Side-chain preferences of a nanobody against an ABM domain-containing protein

The starting design is a 118-residue nanobody that sits against a largely helical surface of its target, an ABM domain-containing protein from Actinomycetota, using all three complementarity-determining regions (CDRs) and part of its framework. All structures and binding outcomes described here are computed, not measured. Residues are numbered sequentially along each chain, without an antibody numbering scheme.

Target sequence: MLVVTRFVVEDPAGFPERAHAALGALAACPGYLRGSLGRAYDDPAHWTILTEWASVGAYRRALSNFDVKMHATPLLAQSLDEPSAFEELAVVAPGGELTVTASDRA

Starting design: EVQLVESGGGLVQAGGSLRLSCAASGFTVSDYNTGWYRQAPGKQRVVVASISKDGTIGYPDSVKGRFTISRDNAKNTVYLQMNSLKPEDTAVYYCAKQKTRFTFFKHWGQGTQVTVSS

Folding the sequences together gives this model.
Amino acid sequence: MLVVTRFVVEDPAGFPERAHAALGALAACPGYLRGSLGRAYDDPAHWTILTEWASVGAYRRALSNFDVKMHATPLLAQSLDEPSAFEELAVVAPGGELTVTASDRA
Amino acid sequence: EVQLVESGGGLVQAGGSLRLSCAASGFTVSDYNTGWYRQAPGKQRVVVASISKDGTIGYPDSVKGRFTISRDNAKNTVYLQMNSLKPEDTAVYYCAKQKTRFTFFKHWGQGTQVTVSS
């Protein structure tokens, strides 16, 4: 399960530290797999936080966690107002075969 | 349309109590994470109480033991009982609802002013 957030950051002072705190709170939650803070090569005002979760249920439980509400949600709520939570419908490892999962969304 | 209407704010002396109400429409309060936030002048909006869809409640240390969040599903209303109020609790208090079950964005109320005099 994938979560993708994008940010437009006009003054980046303090933003990386807030992002580290946000990722730290998320990483302490059950079902967190990995996460990354990135910055666009072509537009240094654009940043992204990507996280991967074992299930949508794990992600929803993380959004209900109080440390997440204190330390992650305030930052993530400053992201662009667009869809951020995605089903993982196809996966390919390096040199591997395609794994396809049917969507459970109508 | 989703609406959140806060009420019950006002002026109170230090040590006093207030009960805030958040009347919700356009959604069922038990289906979403909801909470109370406050914003003092020149400061960022911060969480002071949360109640999750499953009923799990949280408070920051600054208000723990003094503030109590609750909800009345029959009235579709969220409450904040504030006891032992301090001048530092002076702020605009906002009710918020998680926008969807998949996001960290919120629908906000208009806020209610709480002023605690010494």
């Amino acid at each position: 399960m994938l979560v993708v957030t994008r940010f437009v950051v006009e003054d980046p002072a303090g933003f990386p530290e807030r992002a580290h705190a946000a990722l730290g709170a998320l990483a302490a939650c059950p079902g967190y797999l990995r996460g990354s803070l990135g910055r666009a090569y072509d537009d240094p005002a654009h940043w992204t936080i990507l996280t991967e979760w074992a299930s949508v249920g794990a992600y929803r439980r993380a959004l209900s966690n109080f440390d997440v509400k204190m330390h992650a949600t305030p930052l993530l709520a400053q992201s662009l107002d667009e869809p951020s939570a995605f089903e993982e419908l196809a996966v390919v490892a390096p040199g591997g075969e395609l794994t396809v999962t049917a969507s459970d969304r109508a | 349309e989703v609406q959140l209407v806060e009420s019950g704010g006002g002026l109170v002396q230090a040590g006093g109590s207030l009960r805030l109400s958040c009347a919700a429409s356009g959604f069922t309060v038990s289906d979403y994470n909801t909470g109370w936030y406050r914003q003092a002048p020149g400061k960022q909006r911060v969480v002071v109480a949360s109640i999750s869809k499953d009923g799990t409640i949280g408070y920051p240390d600054s208000v723990k033991g003094r503030f109590t969040i609750s909800r009345d599903n029959a009235k579709n209303t969220v409450y904040l009982q504030m006891n032992s109020l301090k001048p530092e609790d002076t702020a605009v208090y906002y009710c918020a609802k998680q926008k969807t079950r998949f996001t960290f964005f919120k629908h906000w109320g208009q806020g209610t002013q709480v002023t605690v005099s010494s």

In the binder's CDR3, Phe102 lies against the target's Val56 and Arg60, Phe104 against Thr5, Thr73 and Leu76, and Phe105 against Ala77 and Asp81, while Lys99 forms a salt bridge with that same aspartate. Asn33 in CDR1 and Ser52 in CDR2 hydrogen-bond to target Ser64, and the framework residues Val47 and Pro60 cover target Phe66 and Met70. Each design below adds one mutation to the template, meaning the best design so far, and is compared with it.

According to the prediction, F104L in CDR3 makes the binder worse at holding the target. Phe104 rests against target Thr5, Thr73 and Leu76, whereas the leucine variant cannot be placed reliably on the target. Leucine is also hydrophobic, so the loss suggests that the size or flat shape of the ring matters.

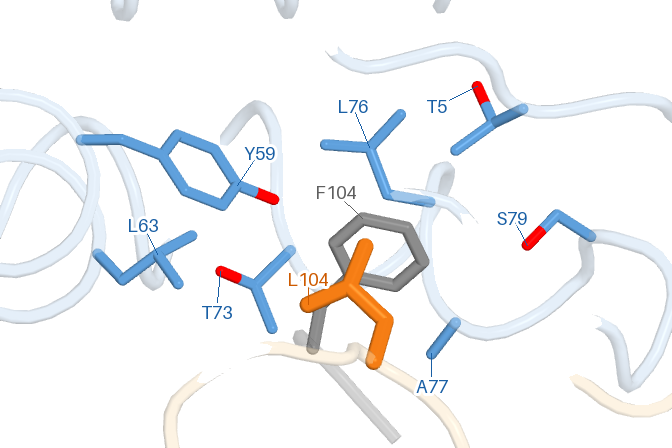
F104L is shown with the old side chain in gray, the new one in orange and target residues, including Thr5, Thr73 and Leu76, in blue. Only one of the repeated predictions is pictured each time, with dashes for its possible hydrogen bonds; the text counts only contacts that most of the models share.

From what the model says, S52Q in CDR2 likely diminishes binding. Ser52 hydrogen-bonds to target Lys69 and to the backbone of target Ser64. No dependable structure emerges for the variant, but glutamine may be too long to put its polar group where the serine hydroxyl sits.

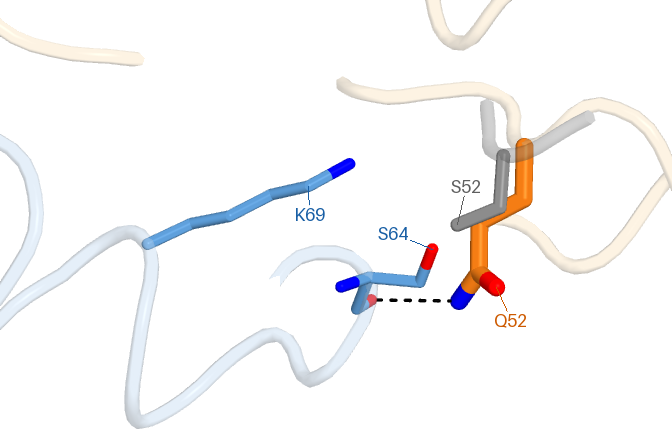
S52Q is shown beside target Ser64 and Lys69.

As a result of S50G in CDR2, predicted affinity decreases. Ser50 fits against target Phe66 and Lys69, and with glycine the binding arrangement becomes uncertain. Removing even this small side chain may leave a gap or loosen the local backbone.

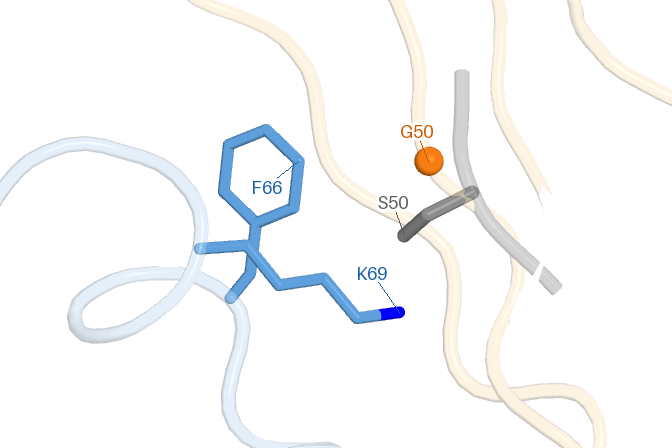
S50G is shown with target Phe66 and Lys69.

The computed binding outcome for T103L in CDR3, with the template as the point of comparison, is a loss. Thr103 only grazes target Leu63, and the leucine variant has no trustworthy placement. The contacts do not explain this result.

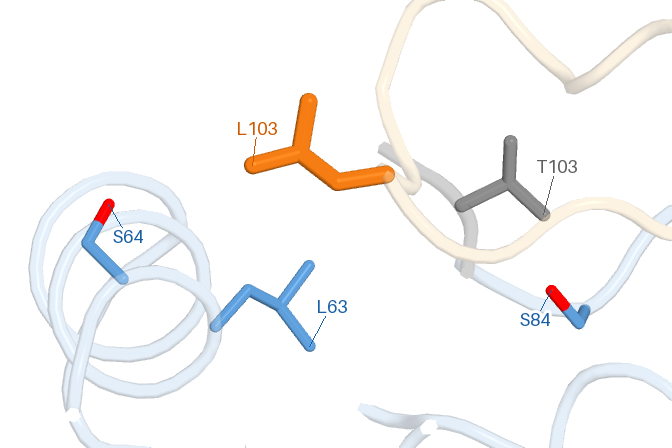
T103L is shown near target Leu63, Ser64 and Ser84.

As for S50Q in CDR2, the binder is expected to end up binding worse. The serine's fit against target Phe66 and Lys69 gives way to a poorly defined complex. Since glycine also loses, the position may need a side chain while having room for only a small one.

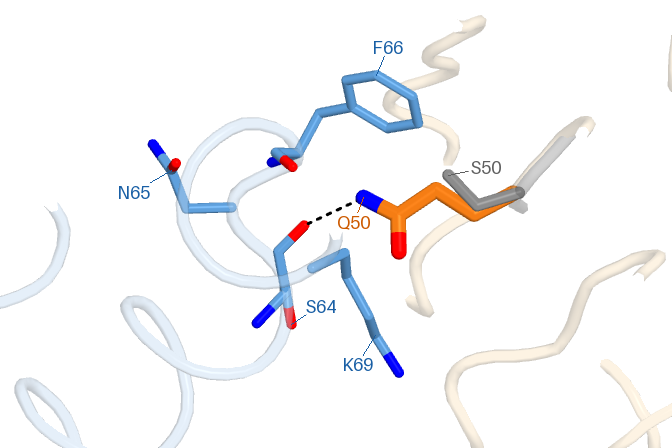
S50Q is shown with target Ser64, Asn65, Phe66 and Lys69.

When F102I is introduced into the template's CDR3, modelled binding declines. Phe102 lies across target Val56 and Arg60, and its backbone hydrogen-bonds to target Tyr59. The isoleucine's contacts cannot be assigned with confidence, but a shorter, branched side chain plausibly covers this helical surface less well than a ring.

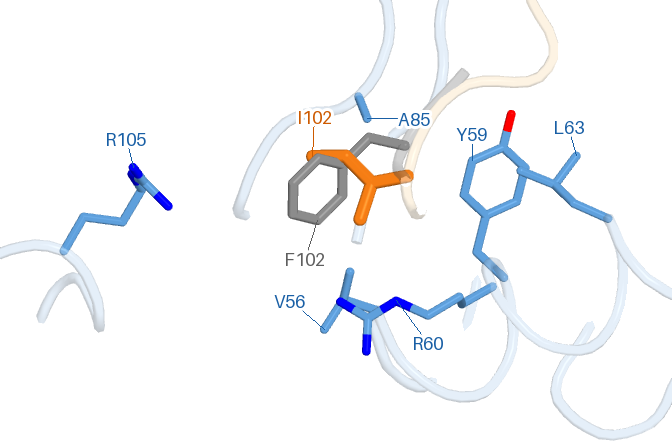
F102I is shown among target residues including Val56, Tyr59 and Arg60.

The prediction is that G58F in CDR2 weakens the binder's hold on the target. Gly58 makes only marginal contact with target Phe66. Although two neighbouring rings could in principle stack, the variant finds no convincing binding position, perhaps because there is no room for the added bulk.

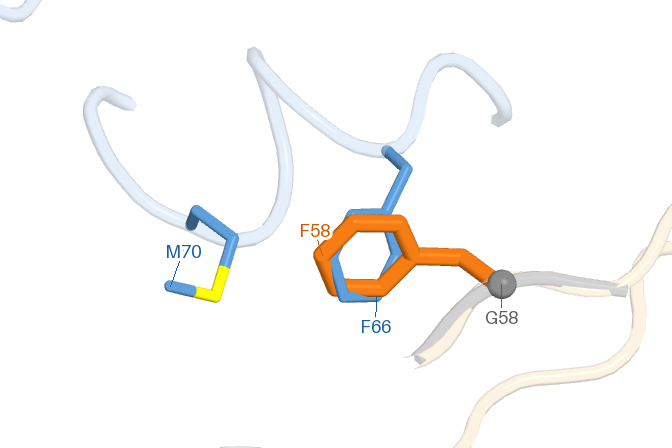
G58F is shown near target Phe66, with the variant laid onto the earlier design's pose.

By the model's account, R101G in CDR3 likely diminishes binding. Arg101 lies against target Arg60, bringing like charges together, and the glycine variant yields no reliable complex. Any relief from repulsion is apparently outweighed, possibly by lost packing or a more flexible loop.

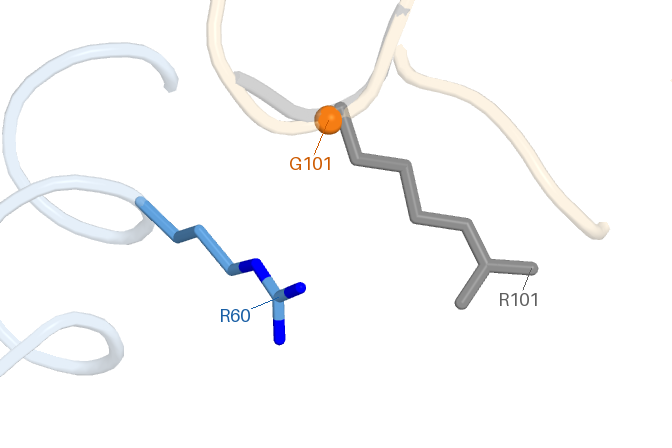
R101G is shown beside target Arg60.

As a result of Y59W in CDR2, computed affinity falls. The binder's Tyr59 just brushes target Phe66, and where the tryptophan variant sits is unclear. So slight a contact offers little explanation for the loss.

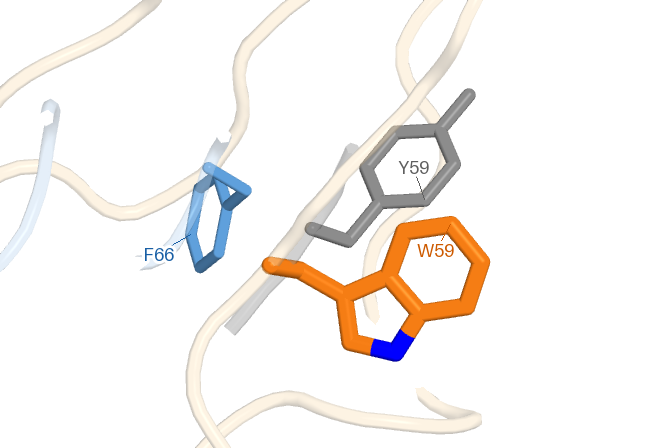
The binder's Y59W mutation is shown near target Phe66.

Relative to the template, the predicted binding outcome for Q98V in CDR3 is a loss. Gln98 scarcely reaches target Leu63, and the valine variant cannot be positioned with any certainty. The cause is not evident from the contacts.

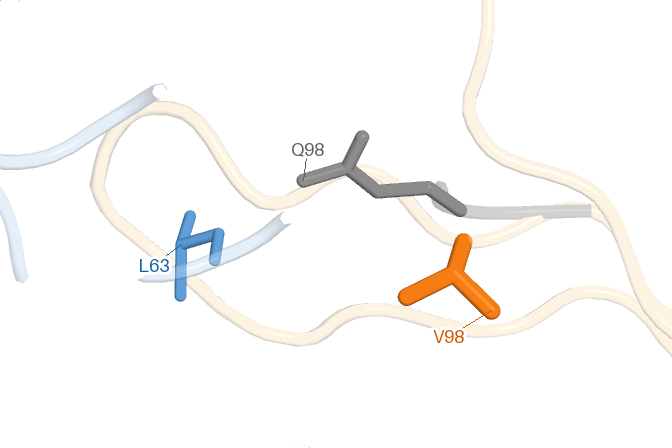
Q98V is shown near target Leu63, with the variant superimposed on the earlier design's pose.

As for G58N in CDR2, the modelled binder ends up binding worse. The glycine's faint contact with target Phe66 is again replaced by an uncertain complex. With both an aromatic and a smaller polar residue losing here, the position may depend on glycine's minimal size or backbone freedom. The starting design remains the template.

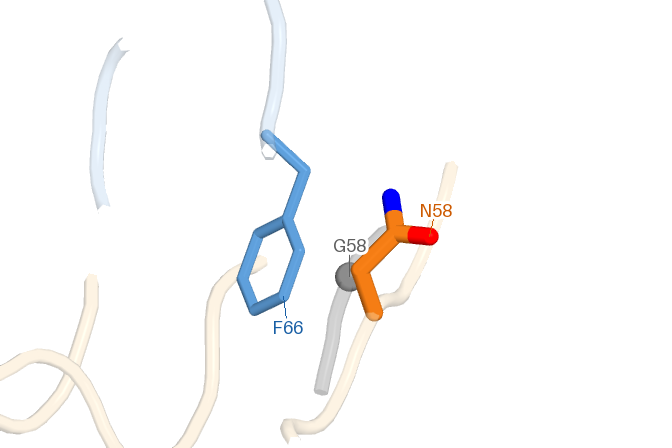
G58N is shown beside target Phe66.

When N33D is introduced into the template's CDR1, predicted binding improves greatly. Aspartate keeps the asparagine's hydrogen bond to target Ser64, and also packs against target Lys69 and forms a salt bridge with it. The two side chains are nearly the same size, so the added negative charge is the likely source of the gain. Elsewhere, binder Tyr37 gains a hydrogen bond to the backbone of Lys69, and binder Phe105 exchanges target Ala77 and Asp81 for Lys69 and Thr73. This design becomes the template.

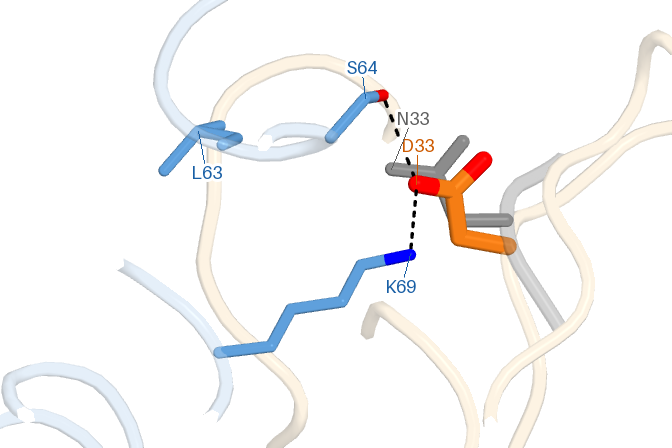
N33D is shown with target Leu63, Ser64 and Lys69.

According to the prediction, S52T in CDR2 makes the binder better at holding the target. In this template Ser52 only lightly touches target Ser64 and Lys69, and threonine does the same, so local contacts do not explain the gain. Further away, binder Phe104 gains contact with target Thr5, and binder Trp108 with target Ala77. Threonine, unlike glutamine, keeps a hydroxyl close to the backbone, and its branching may steady the loop. S52T is carried forward.

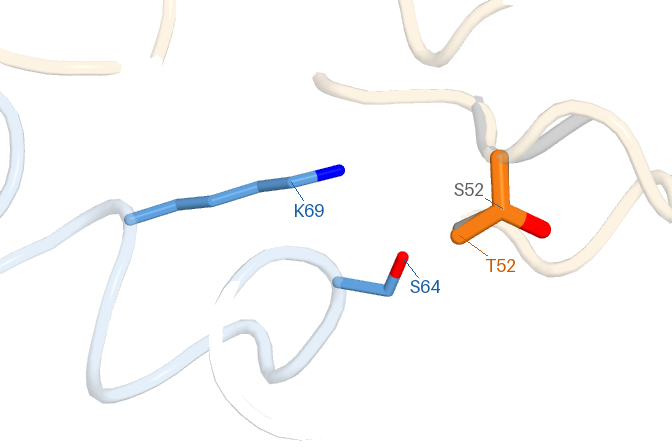
S52T is shown beside target Ser64 and Lys69.

From what the model says, R101G in the N33D/S52T template likely diminishes binding. Here Arg101 packs against target Arg60 and makes a backbone hydrogen bond to it, while glycine keeps no stable target contact. Binder Tyr37 also loses its contacts with target Lys69 and Pro74, and binder Gln44 its hydrogen bond to target Arg18. New packing of binder Phe102 against target Ala85, and of binder Phe105 against target Ala77, does not compensate. The arginine seems to help seat CDR3 despite its charge, and it is retained.

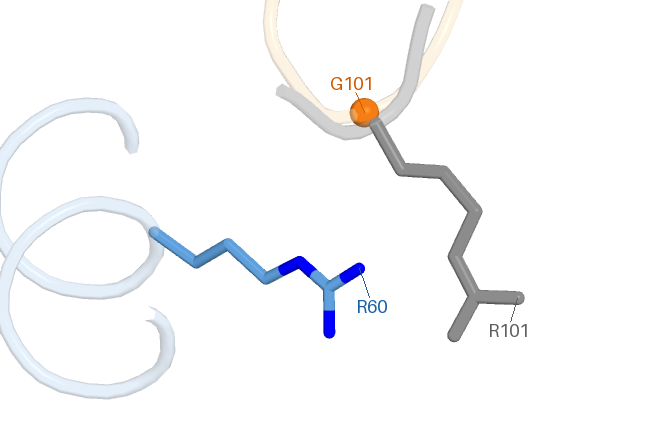
R101G is shown with target Arg60.

As a result of F105K in CDR3, predicted affinity increases. Where the phenylalanine rests on target Lys69 and Thr73, the lysine runs along target Ala77, Ser79 and Asp81 and hydrogen-bonds to the backbones of Ala77 and Ser79. A helix gives way to a loop here, and free carbonyl groups with an acidic neighbour plausibly suit an amine better than a ring. Binder Phe104 gains packing against target Leu26 and Tyr59, and binder Phe102 regains its backbone hydrogen bond to that tyrosine. Although binder Asp33 loses its packing against target Lys69, and binder Tyr37 its contacts with target Lys69 and Pro74, the balance is favorable and F105K joins the template.

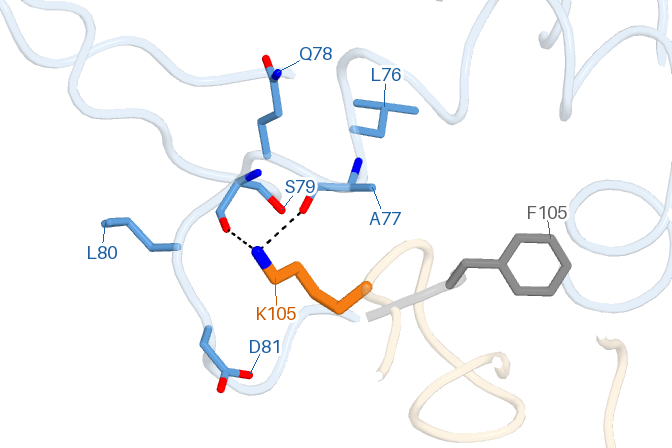
F105K is shown along target Leu76 to Asp81, with the old binder laid onto the new pose.

The modelled binding outcome for S50L in CDR2, compared with the N33D/S52T/F105K template, is a loss. Serine lies against target Phe66, whereas leucine meets target Lys69 and Met70 and the binder shifts. Some contacts form, including one between binder Tyr37 and target Pro74, but binder Asp33 loses its hydrogen bond to target Ser64 and binder Val47 leaves target Phe66 and Met70. As with glutamine, the side chain is probably too large for the space. Ser50 stays.

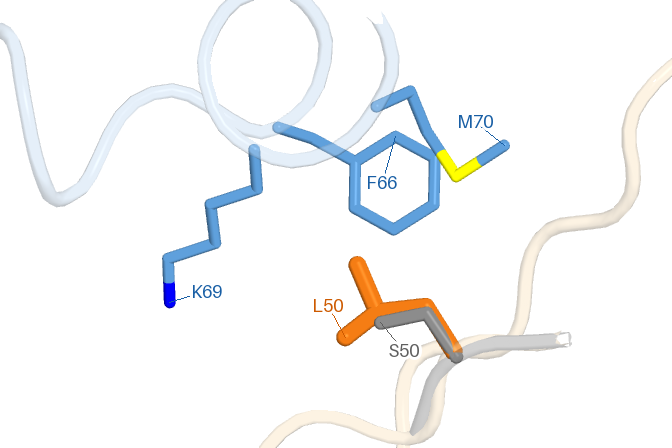
S50L is shown with target Phe66, Lys69 and Met70, with the old binder superimposed on the new pose.

As for K106L in CDR3, the binder is predicted to end up binding better. Lys106 hardly engages target Thr73 and Ala77, whereas leucine settles against Ala77, and binder Asp33 recovers its packing against target Lys69. A nonpolar side chain is presumably a better partner for the alanine's methyl group than a charged one. K106L is carried forward.

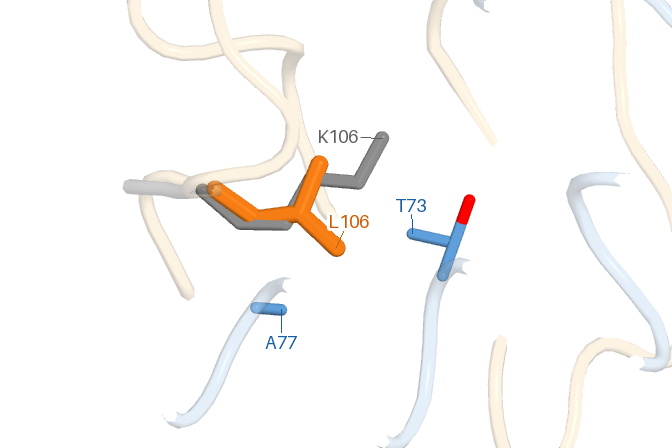
K106L is shown beside target Thr73 and Ala77.

When F104L is introduced into CDR3 of this template, computed binding declines sharply. Phe104 now occupies a mostly hydrophobic pocket formed by target Leu26, Tyr59, Leu63, Val68, Thr73 and Leu76. Leucine keeps Leu63, Val68 and Leu76 and adds Ala72, but gives up Leu26, Tyr59 and Thr73. Binder Gln44 also loses its hydrogen bond to target Arg18, and binder Lys105 and Leu106 their packing against target Ser79 and Ala77, respectively. The ring appears to fill the pocket and thereby position other parts of the interface, so the template is unchanged.

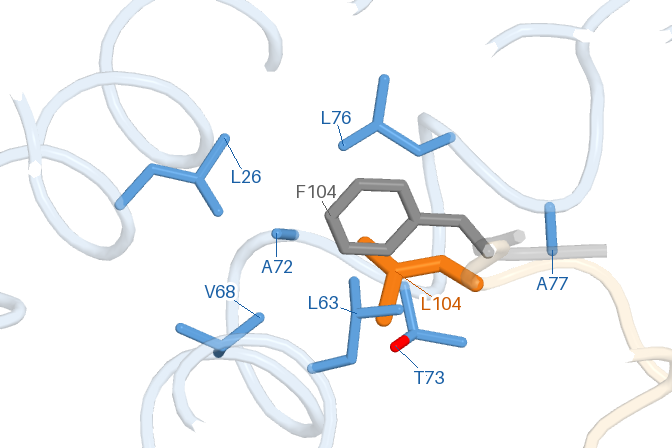
F104L is shown among target Leu26, Leu63, Val68, Ala72, Thr73, Leu76 and Ala77.

The best design of the series is N33D/S52T/F105K/K106L. It is predicted to bind far better than the starting design, and its interface is modelled with confidence.

Final design: EVQLVESGGGLVQAGGSLRLSCAASGFTVSDYDTGWYRQAPGKQRVVVASITKDGTIGYPDSVKGRFTISRDNAKNTVYLQMNSLKPEDTAVYYCAKQKTRFTFKLHWGQGTQVTVSS

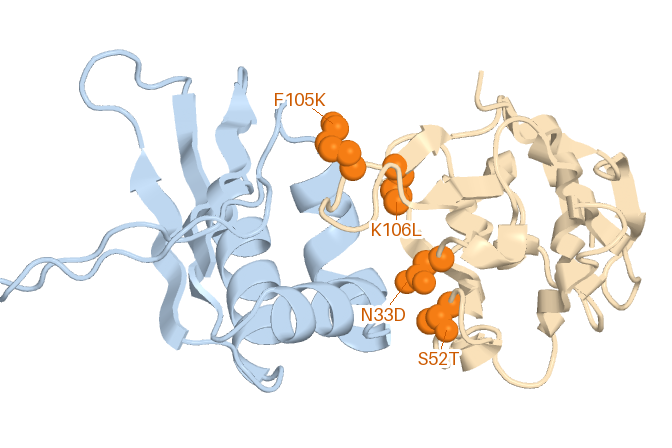
The whole final complex is shown with the target in pale blue, the binder in pale orange and the side chains that differ from the start as orange spheres.

Against this target, the predictions favor a binder anchored by aromatic rings in CDR3, with Phe104 in the hydrophobic pocket and Phe102 over target Val56 and Arg60. They favor an acidic residue at binder position 33, paired with target Lys69, a lysine at 105 that reaches the target backbone at Ala77 and Ser79, and a leucine at 106 against Ala77. In CDR2 they prefer small residues: serine at 50, threonine at 52 and glycine at 58. The final interface also includes binder Lys99 paired with target Asp81, binder Gln44 bonded to target Arg18, and binder Val47 and Pro60 against target Phe66, although no mutation tests these positions.

The predictions disfavor aliphatic replacements for the rings at binder positions 102 and 104, long or bulky side chains at 50, 52 and 58, and glycine at 50 or 101, even though Arg101 faces a like charge. Slight contact with the target does not make a position free to change, since the substitutions tried at binder Tyr59, Gln98 and Thr103 all lower predicted binding in the starting design.